The target is the C-terminal domain of a GreA/GreB-type transcription elongation factor from the marine bacterium Maribacter. Proteins of this family help stalled RNA polymerase resume transcription.

Target sequence: MKYGSLVLEESEFLAIKKHLENNLSIEDYAHKNVLEILAQNMAMAMVLNTADIPFDIVTINSTIKVTGASGVHQTFKIVPPEQNDVKQHKISVISSLGASIIGRAVGDRISFGLPGEIMSLVIEKVNQPNTANKTTTKVQSTTKEKIH

The binder is a minibinder, a small designed protein of 85 residues.

Starting binder sequence: MSEEEEDEVLNVFLVEVEVGGRTYYYEIALFESGSILPINYNGTEAEARKLGVDEDELPEDDRRELRRQLRRRRRGVVFRILPAQ

Co-folded model of the target and the binder:
Amino acid sequence: MKYGSLVLEESEFLAIKKHLENNLSIEDYAHKNVLEILAQNMAMAMVLNTADIPFDIVTINSTIKVTGASGVHQTFKIVPPEQNDVKQHKISVISSLGASIIGRAVGDRISFGLPGEIMSLVIEKVNQPNTANKTTTKVQSTTKEKIH
Amino acid sequence: MSEEEEDEVLNVFLVEVEVGGRTYYYEIALFESGSILPINYNGTEAEARKLGVDEDELPEDDRRELRRQLRRRRRGVVFRILPAQ
């Protein structure tokens, strides 16, 4: 992990914690194991204000690209559970894949896949949603206008 | 160019996976490129079926392509593509 831990925004930390509480009571030991690992990593997470979140962190509503073996090169948006729609490339933050990548950085590797083909997925790209606190006054016209 | 076109999800399947005497239920996305990626794991069929895969959303060509991809991964693992409910 680039930052030594998961990095989560304060409100997202609380929201994910609530989602986990709602989902850790199920009998689904495979999915439950992924969610338990997320909960353990969140106990050690760096919890920051929105303005302090590094740009390369996977957040809720980020669009991400993952790459791996067997030609995997897929783009998804990480969404709250109620917005899950895999055909629209929206994956729940508490899905097995979403829970494995939330709060991780570009360049981080995760072990993920089917039995018999566990692969190293790399977070290749993250595009966070715009936040007023982090970019409102620092967006210069030169970066939007003619700069290559 | 691959960087200009994103690989789109064609369909999502529920797949029973048996390995090491345990049974798992995977939600697997099939992409236009023919790539597959598991999205979610479930340890019971009942929990897996809560997602409600519609039979009308399981075109035979996509099911056939998924089966082809799974055959390439069969080392010590048994796969069964489940029908929609």

The structures and the binding outcomes in these notes are all computed: every verdict on binding comes from a computational prediction of the interface, not from an experimental measurement.

The site on the target is mixed. One part is a helical patch around Tyr29, Ala30, His31 and Val34, with the acidic Asp28 at its edge. Another is a strand surface that includes Gln74, Phe76 and Ile91, bordered by Val86, Lys87 and His89. The third is a greasy loop, Phe112 to Pro115, followed by the acidic Glu117. The binder meets this surface mainly with three strands, helped by a loop near its start and a helix near its end. Each step below makes two substitutions in the working design, so credit or blame usually belongs to the pair.

Step 1 combines Asp7→His and Phe31→Ser. The calculation strongly disfavors the pair, and the working design stays as it is. Before the change, the binder's Asp7 hydrogen-bonds to the target's Gln74, while Phe31 lies against Gln74 and Phe76. Afterwards the model cannot place the complex with confidence, so there are no new contacts to read. Losing the aromatic ring at 31 may contribute.

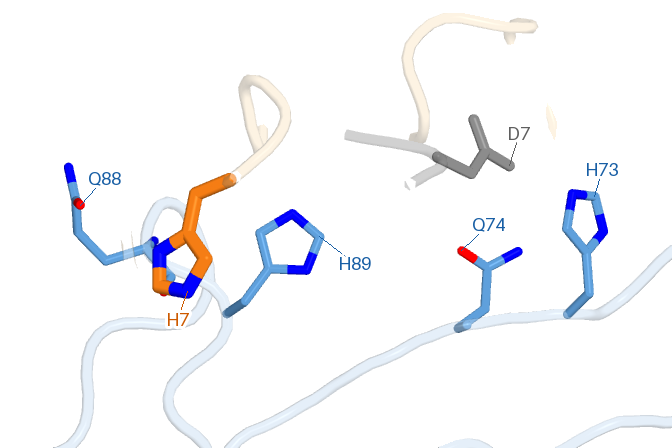
Close-up of Asp7→His, the variant laid onto the earlier design's pose, with the old side chain gray, the new one orange and the target's His73, Gln74, Gln88 and His89 blue. Here and below, any dashes link polar atoms that lie close in one sampled model; the description keeps to bonds found in a majority of the models.

Step 2 tries Phe31→Met with Arg73→Leu. Predicted binding is again greatly reduced, and the pair is dropped. Methionine is still hydrophobic but not aromatic, and leucine cannot form the salt bridge that binder Arg73 makes with target Glu117. Once more no trustworthy complex emerges. The lost charge pairing is a plausible cause, but the two changes cannot be separated.

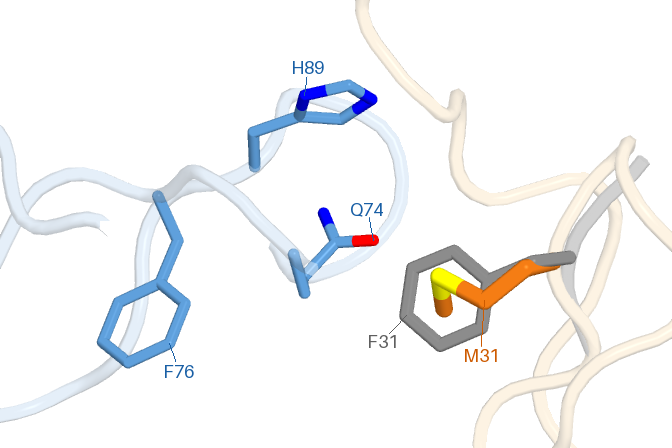
Close-up of Phe31→Met near the target's Gln74, Phe76 and His89.

Step 3 pairs Asn42→Phe with Gly43→Ser, at the end of the third strand and the start of the loop after it. The modelled interaction gets much stronger, and both substitutions enter the working design. Asn42 touches only Asp28 on the target; Phe42 reaches His31 as well. Gly43 offers just a backbone hydrogen bond to Asp28. Ser43 keeps it, and its side chain adds hydrogen bonds to Asp28 and to the backbone of Tyr29. A likely reason is that this edge gains both hydrophobic surface and polar partners.

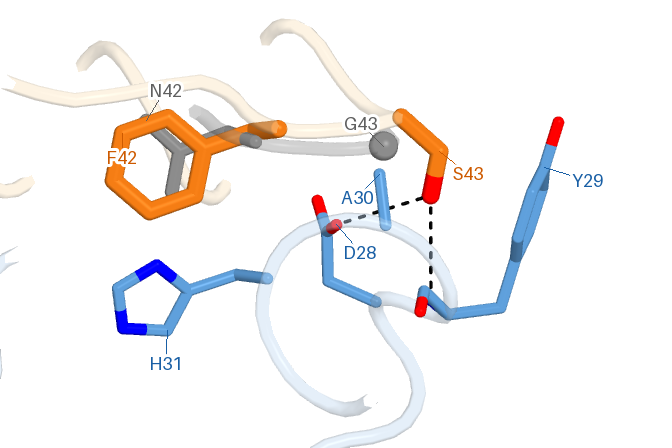
Close-up of Asn42→Phe and Gly43→Ser beside the target's Asp28, Tyr29, Ala30 and His31.

Step 4 introduces Glu6→Asp and Phe42→Met. Computed binding stays about level, so neither is carried forward. Residue 6 has at most a fleeting contact with the target in either form. Met42 still covers Asp28 and His31, which suggests that a large nonpolar side chain is enough here, aromatic or not.

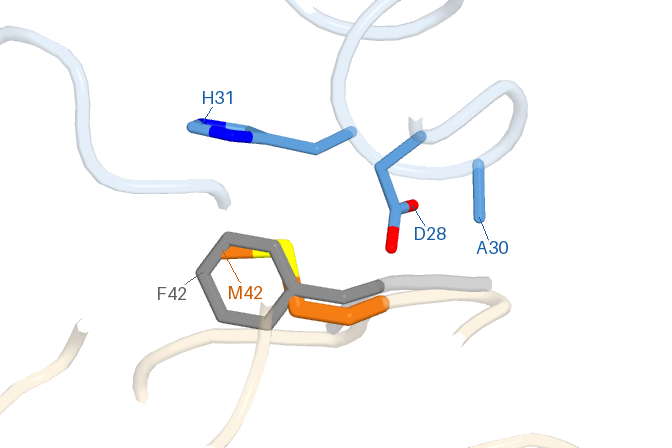
Close-up of Phe42→Met beside the target's Asp28, Ala30 and His31.

Step 5 makes Val12→Glu and Tyr24→Phe, on the first and second strands. Predicted binding is essentially unchanged, and the working design stands. Glu12 still touches Val86. Phe24 loses contact with Tyr29 but keeps Ala30 and Leu114, so the hydroxyl of Tyr24 seems dispensable.

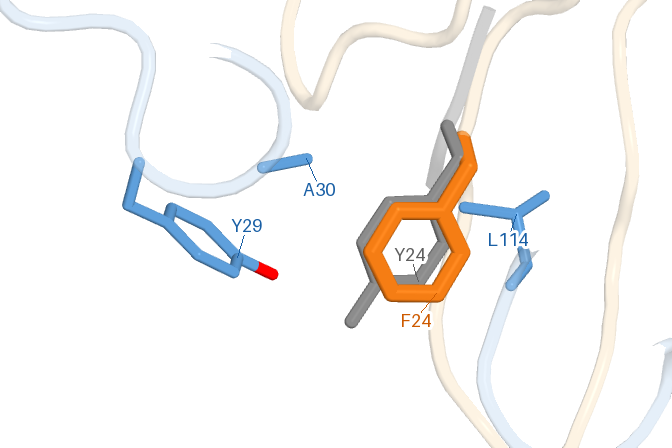
Close-up of Tyr24→Phe near the target's Tyr29, Ala30 and Leu114.

Step 6 tests Asn11→Leu with Ile36→Val. The pair is disfavored by the calculation and is not kept. Both positions have only slight contact with the target before and after, Asn11 at Lys87 and Ile36 near Val72. The binder's Asp54 even gains a salt bridge with Lys87, so the contacts do not explain the decline.

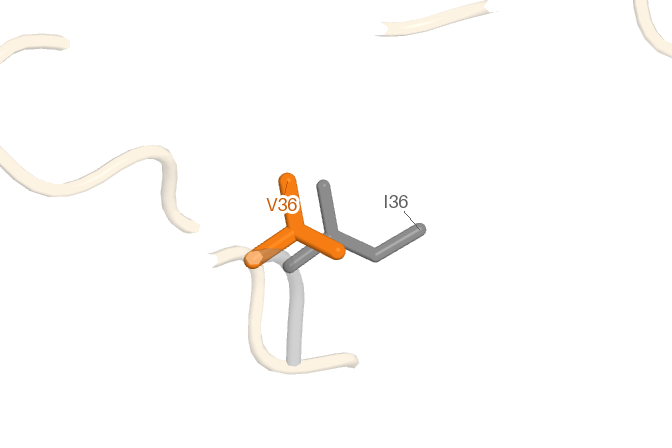
Close-up of Ile36→Val, with no target residue close enough to be drawn.

Step 7 brings in Asp54→Glu and Arg72→Tyr. The modelled interaction holds steady, and the changes are set aside. Glu54 picks up a backbone hydrogen bond to Lys87, while residue 72 has no lasting contact with the target in either form. Swapping side chains that lie off the interface would be expected to matter little.

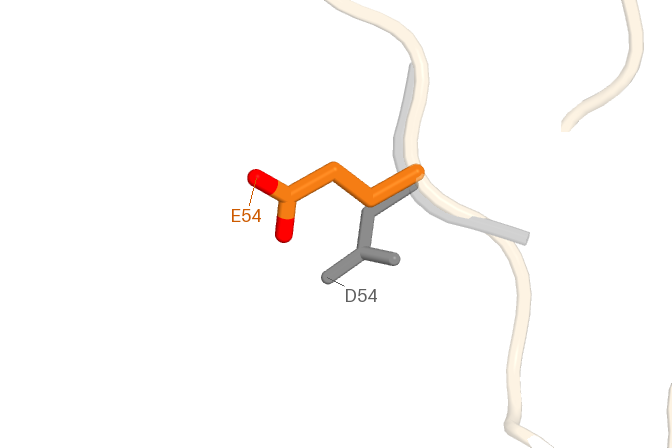
Close-up of Asp54→Glu, with no target residue close enough to be drawn.

Step 8 joins Val12→Phe to Ile39→Leu. Computed binding goes down sharply, and the working design is retained. Phe12 touches Lys87 as well as Val86. Leu39 still rests on Val86 and Ile91, but its strand pairing with the target now reaches only Leu97, not Ser96 too. Binder Glu8 also loses its hydrogen bond to His89. The bulkier ring at 12 may disturb this edge, though the pair does not isolate it.

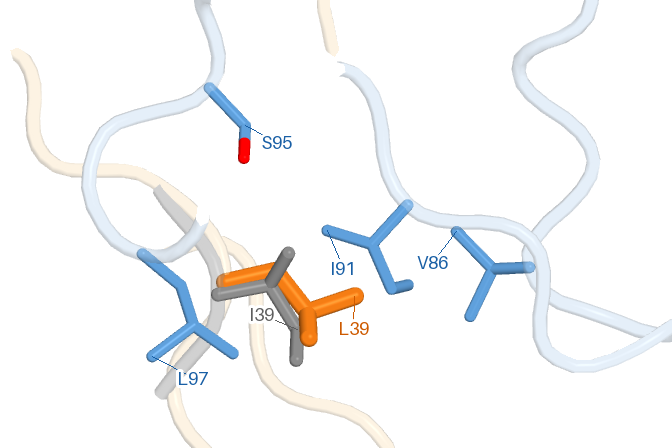
Close-up of Ile39→Leu near the target's Val86, Ile91, Ser95 and Leu97.

Step 9 substitutes Tyr26→Met and Asn40→His. Predicted binding is unchanged, and neither is adopted. Tyr26 gives up its contact with Leu114 and its hydrogen bond to that residue's backbone; Met26 has no steady partner. His40 keeps a hydrogen bond to Ser96 and contact with Ser95, and adds His31. That new contact may offset the loss at 26.

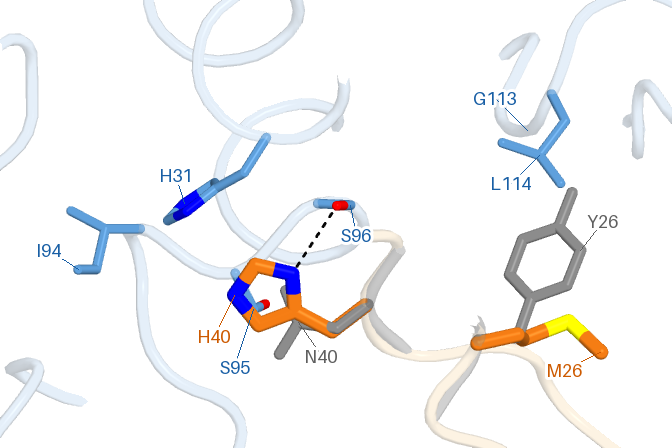
Close-up of Tyr26→Met and Asn40→His near the target's His31, Ile94, Ser95, Ser96, Gly113 and Leu114.

Step 10 makes Gly20→Asp and Arg74→Leu. Predicted binding is improved, and both changes join the working design. Residue 20 touches nothing on the target before or after. Arg74 sits against Glu117, whereas Leu74 turns to Leu114 and Pro115. Greasy against greasy is a sensible match, although the pair leaves the share of Gly20→Asp unknown.

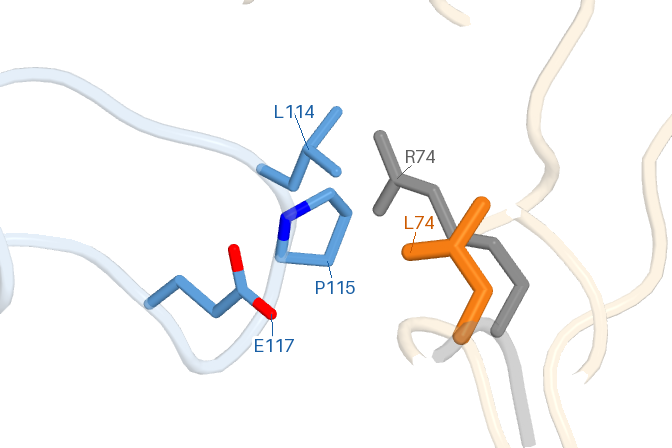
Close-up of Arg74→Leu near the target's Leu114, Pro115 and Glu117.

Step 11 sets Ser43→Asn beside Arg73→His. The calculation marks the pair down heavily, and it is rejected. Asn43 retains the backbone hydrogen bond to Asp28, stays against Tyr29 and gains contact with Ala30. His73, by contrast, loses the salt bridge with Glu117 and touches Ile118 instead. That loss is the more visible cost, but asparagine is not cleared of blame.

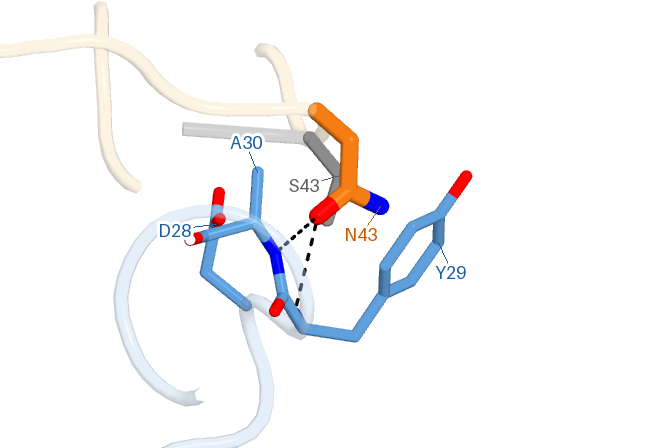
Close-up of Ser43→Asn beside the target's Asp28, Tyr29 and Ala30.

Step 12 applies Ile36→Met and Glu55→Asp. The modelled interaction gets weaker, so the working design is kept. Residue 36 still makes only marginal contact, now with Val72 alone, and residue 55 makes none in either form. Nothing at the interface accounts for the result.

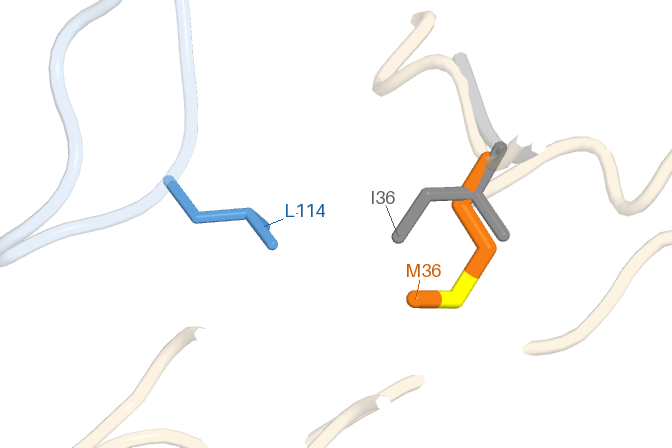
Close-up of Ile36→Met near the target's Leu114.

Step 13 combines Asn11→Asp with Phe42→His. Computed binding falls, and the pair is discarded. Asp11 replaces a hydrogen bond to Lys87 with a salt bridge, and His42 stays near Asp28 and His31 while adding a hydrogen bond to Asp28. Nearby, however, binder Thr44 loses its hydrogen bonds to Asp28. The more polar histidine may suit this spot less well than phenylalanine.

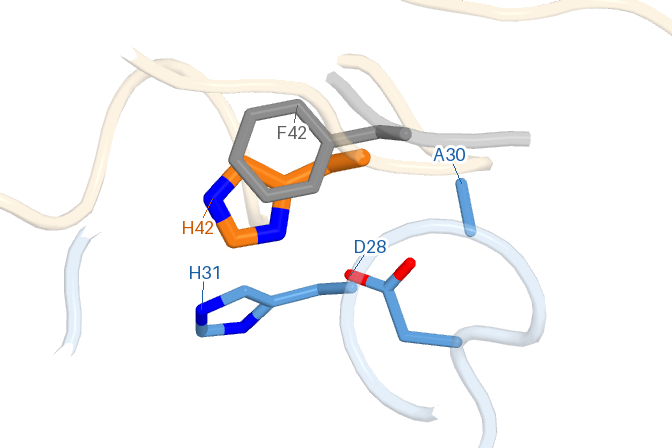
Close-up of Phe42→His beside the target's Asp28, Ala30 and His31.

Step 14 returns to Ile39→Leu, now with Tyr41→Phe. There is no real shift in predicted binding, and the working design does not change. Leu39 loses contact with Ile91 but keeps its strand pairing with Ser96 and Leu97. Phe41 no longer touches Val34, yet holds Ala30 and Phe112, so the hydroxyl of Tyr41 appears unnecessary.

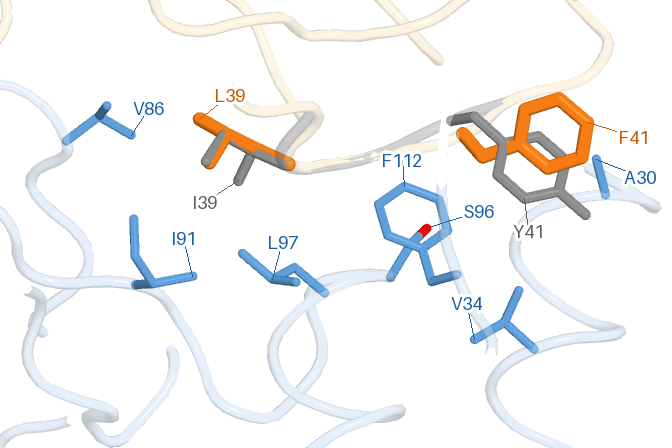
Close-up of Ile39→Leu and Tyr41→Phe near the target's Ala30, Val34, Val86, Ile91, Ser96, Leu97 and Phe112.

Step 15 tries Asp7→Ala and Glu47→Gln. The calculation disfavors them, and neither is retained. Ala7 cannot replace the hydrogen bond to Gln74. Gln47 still touches Asp28 and adds Ile26. The missing hydrogen bond is the likelier source of the loss.

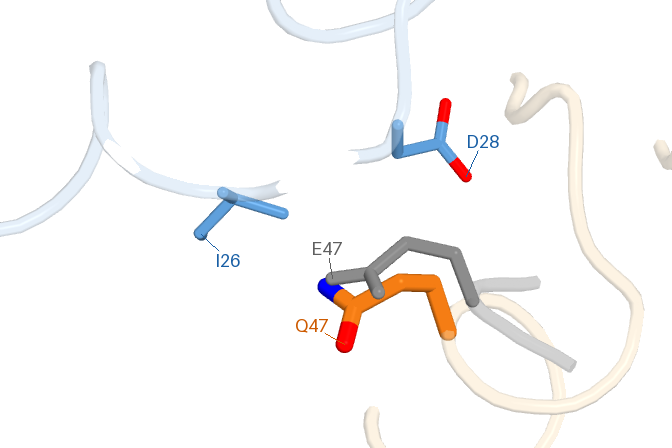
Close-up of Glu47→Gln near the target's Ile26 and Asp28.

Step 16 pairs Asp7→Glu with Arg73→Phe. Predicted binding is reduced, and the pair is left out. Glu7 trades the bond to Gln74 for a backbone hydrogen bond to His89, which Val9 no longer makes. Phe73 moves to Met119, abandoning the salt bridge with Glu117. An uncharged ring probably serves that acid less well than arginine does.

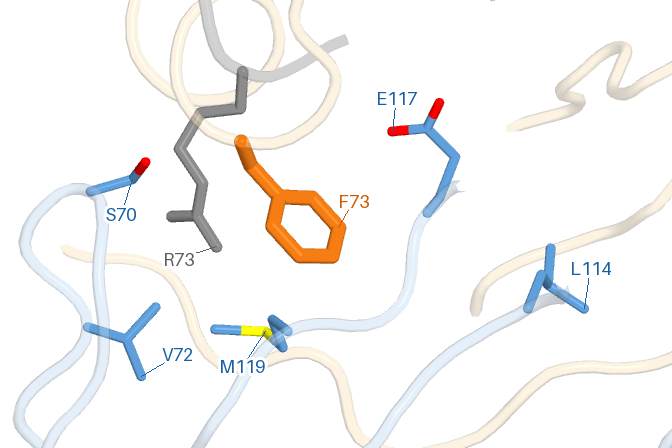
Close-up of Arg73→Phe near the target's Ser70, Val72, Leu114, Glu117 and Met119.

Step 17 places Tyr41→Ile alongside Glu47→Ser. The calculation favors the pair, and both become part of the working design. Ile41 gives up Val34 but keeps Ala30, Phe112 and the backbone hydrogen bond to Ser96. Ser47 now hydrogen-bonds to Asp28. Removing a negative charge beside that acid may help, although Glu47→Gln did the same within a weaker pair.

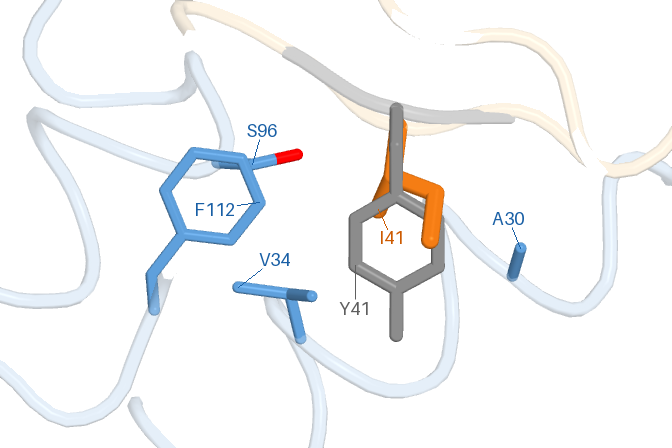
Close-up of Tyr41→Ile near the target's Ala30, Val34, Ser96 and Phe112.

Step 18 makes Pro38→Val and Phe42→Ser. Computed binding drops steeply, and the working design remains as step 17 left it. Val38 loses Gly113 and Leu114, touching Phe112 and Met119 instead. Ser42 hardly meets Asp28 and Ala30, and Tyr26 loses several loop contacts. A small polar residue at 42 probably leaves too little hydrophobic cover.

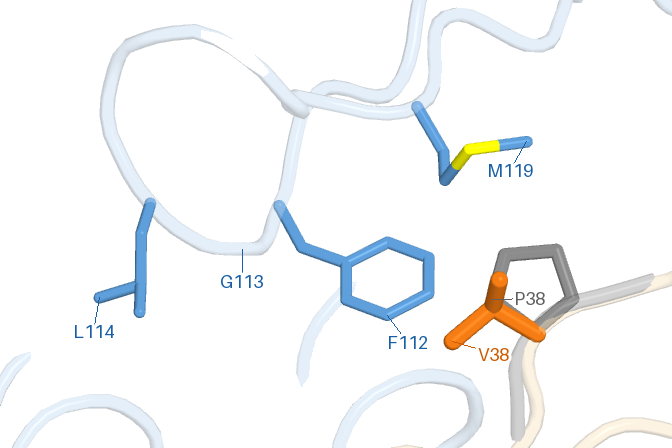
Close-up of Pro38→Val near the target's Phe112, Gly113, Leu114 and Met119.

The best design overall is therefore the one from step 17. It carries Gly20→Asp, Tyr41→Ile, Asn42→Phe, Gly43→Ser, Glu47→Ser and Arg74→Leu, and its predicted binding is far better than that of the start.

Final binder sequence: MSEEEEDEVLNVFLVEVEVDGRTYYYEIALFESGSILPINIFSTEASARKLGVDEDELPEDDRRELRRQLRRRLRGVVFRILPAQ

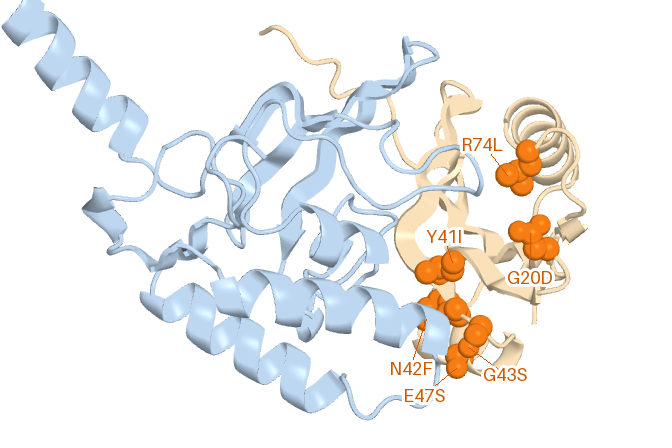
The whole final complex, target pale blue and binder pale orange, with the side chains that differ from the start as orange spheres.

What does this target want from a binder? Around Asp28 and His31, the predictions favor a large nonpolar side chain at 42: phenylalanine or methionine serves, while histidine and serine appear only in weaker pairs. Next to it, Ser43 and Ser47 offer small polar groups to Asp28, and a negative charge at 47 may be best avoided. At 41, the predictions favor a hydrophobic residue against Ala30 and Phe112, with no need for a hydroxyl.

Along the strand surface, Ile39 pairs with Ser96 and Leu97. Leucine is tolerated there in one pair but not in another, where Val12→Phe is the other suspect. Phe31 looks worth keeping aromatic, and Asp7 worth keeping as it is, since every pair that alters either one is predicted to bind less well.

At the greasy loop, Pro38 and Leu74 suit Leu114, while Arg73 answers the acidic Glu117. Leucine, histidine and phenylalanine at 73 all come with losses, always in company with another change. Ile36 is a caution: both pairs that alter it do worse, though it scarcely meets the target. The general lesson the predictions favor is to match grease with grease and charge with opposite charge, and to hold conclusions from paired substitutions loosely.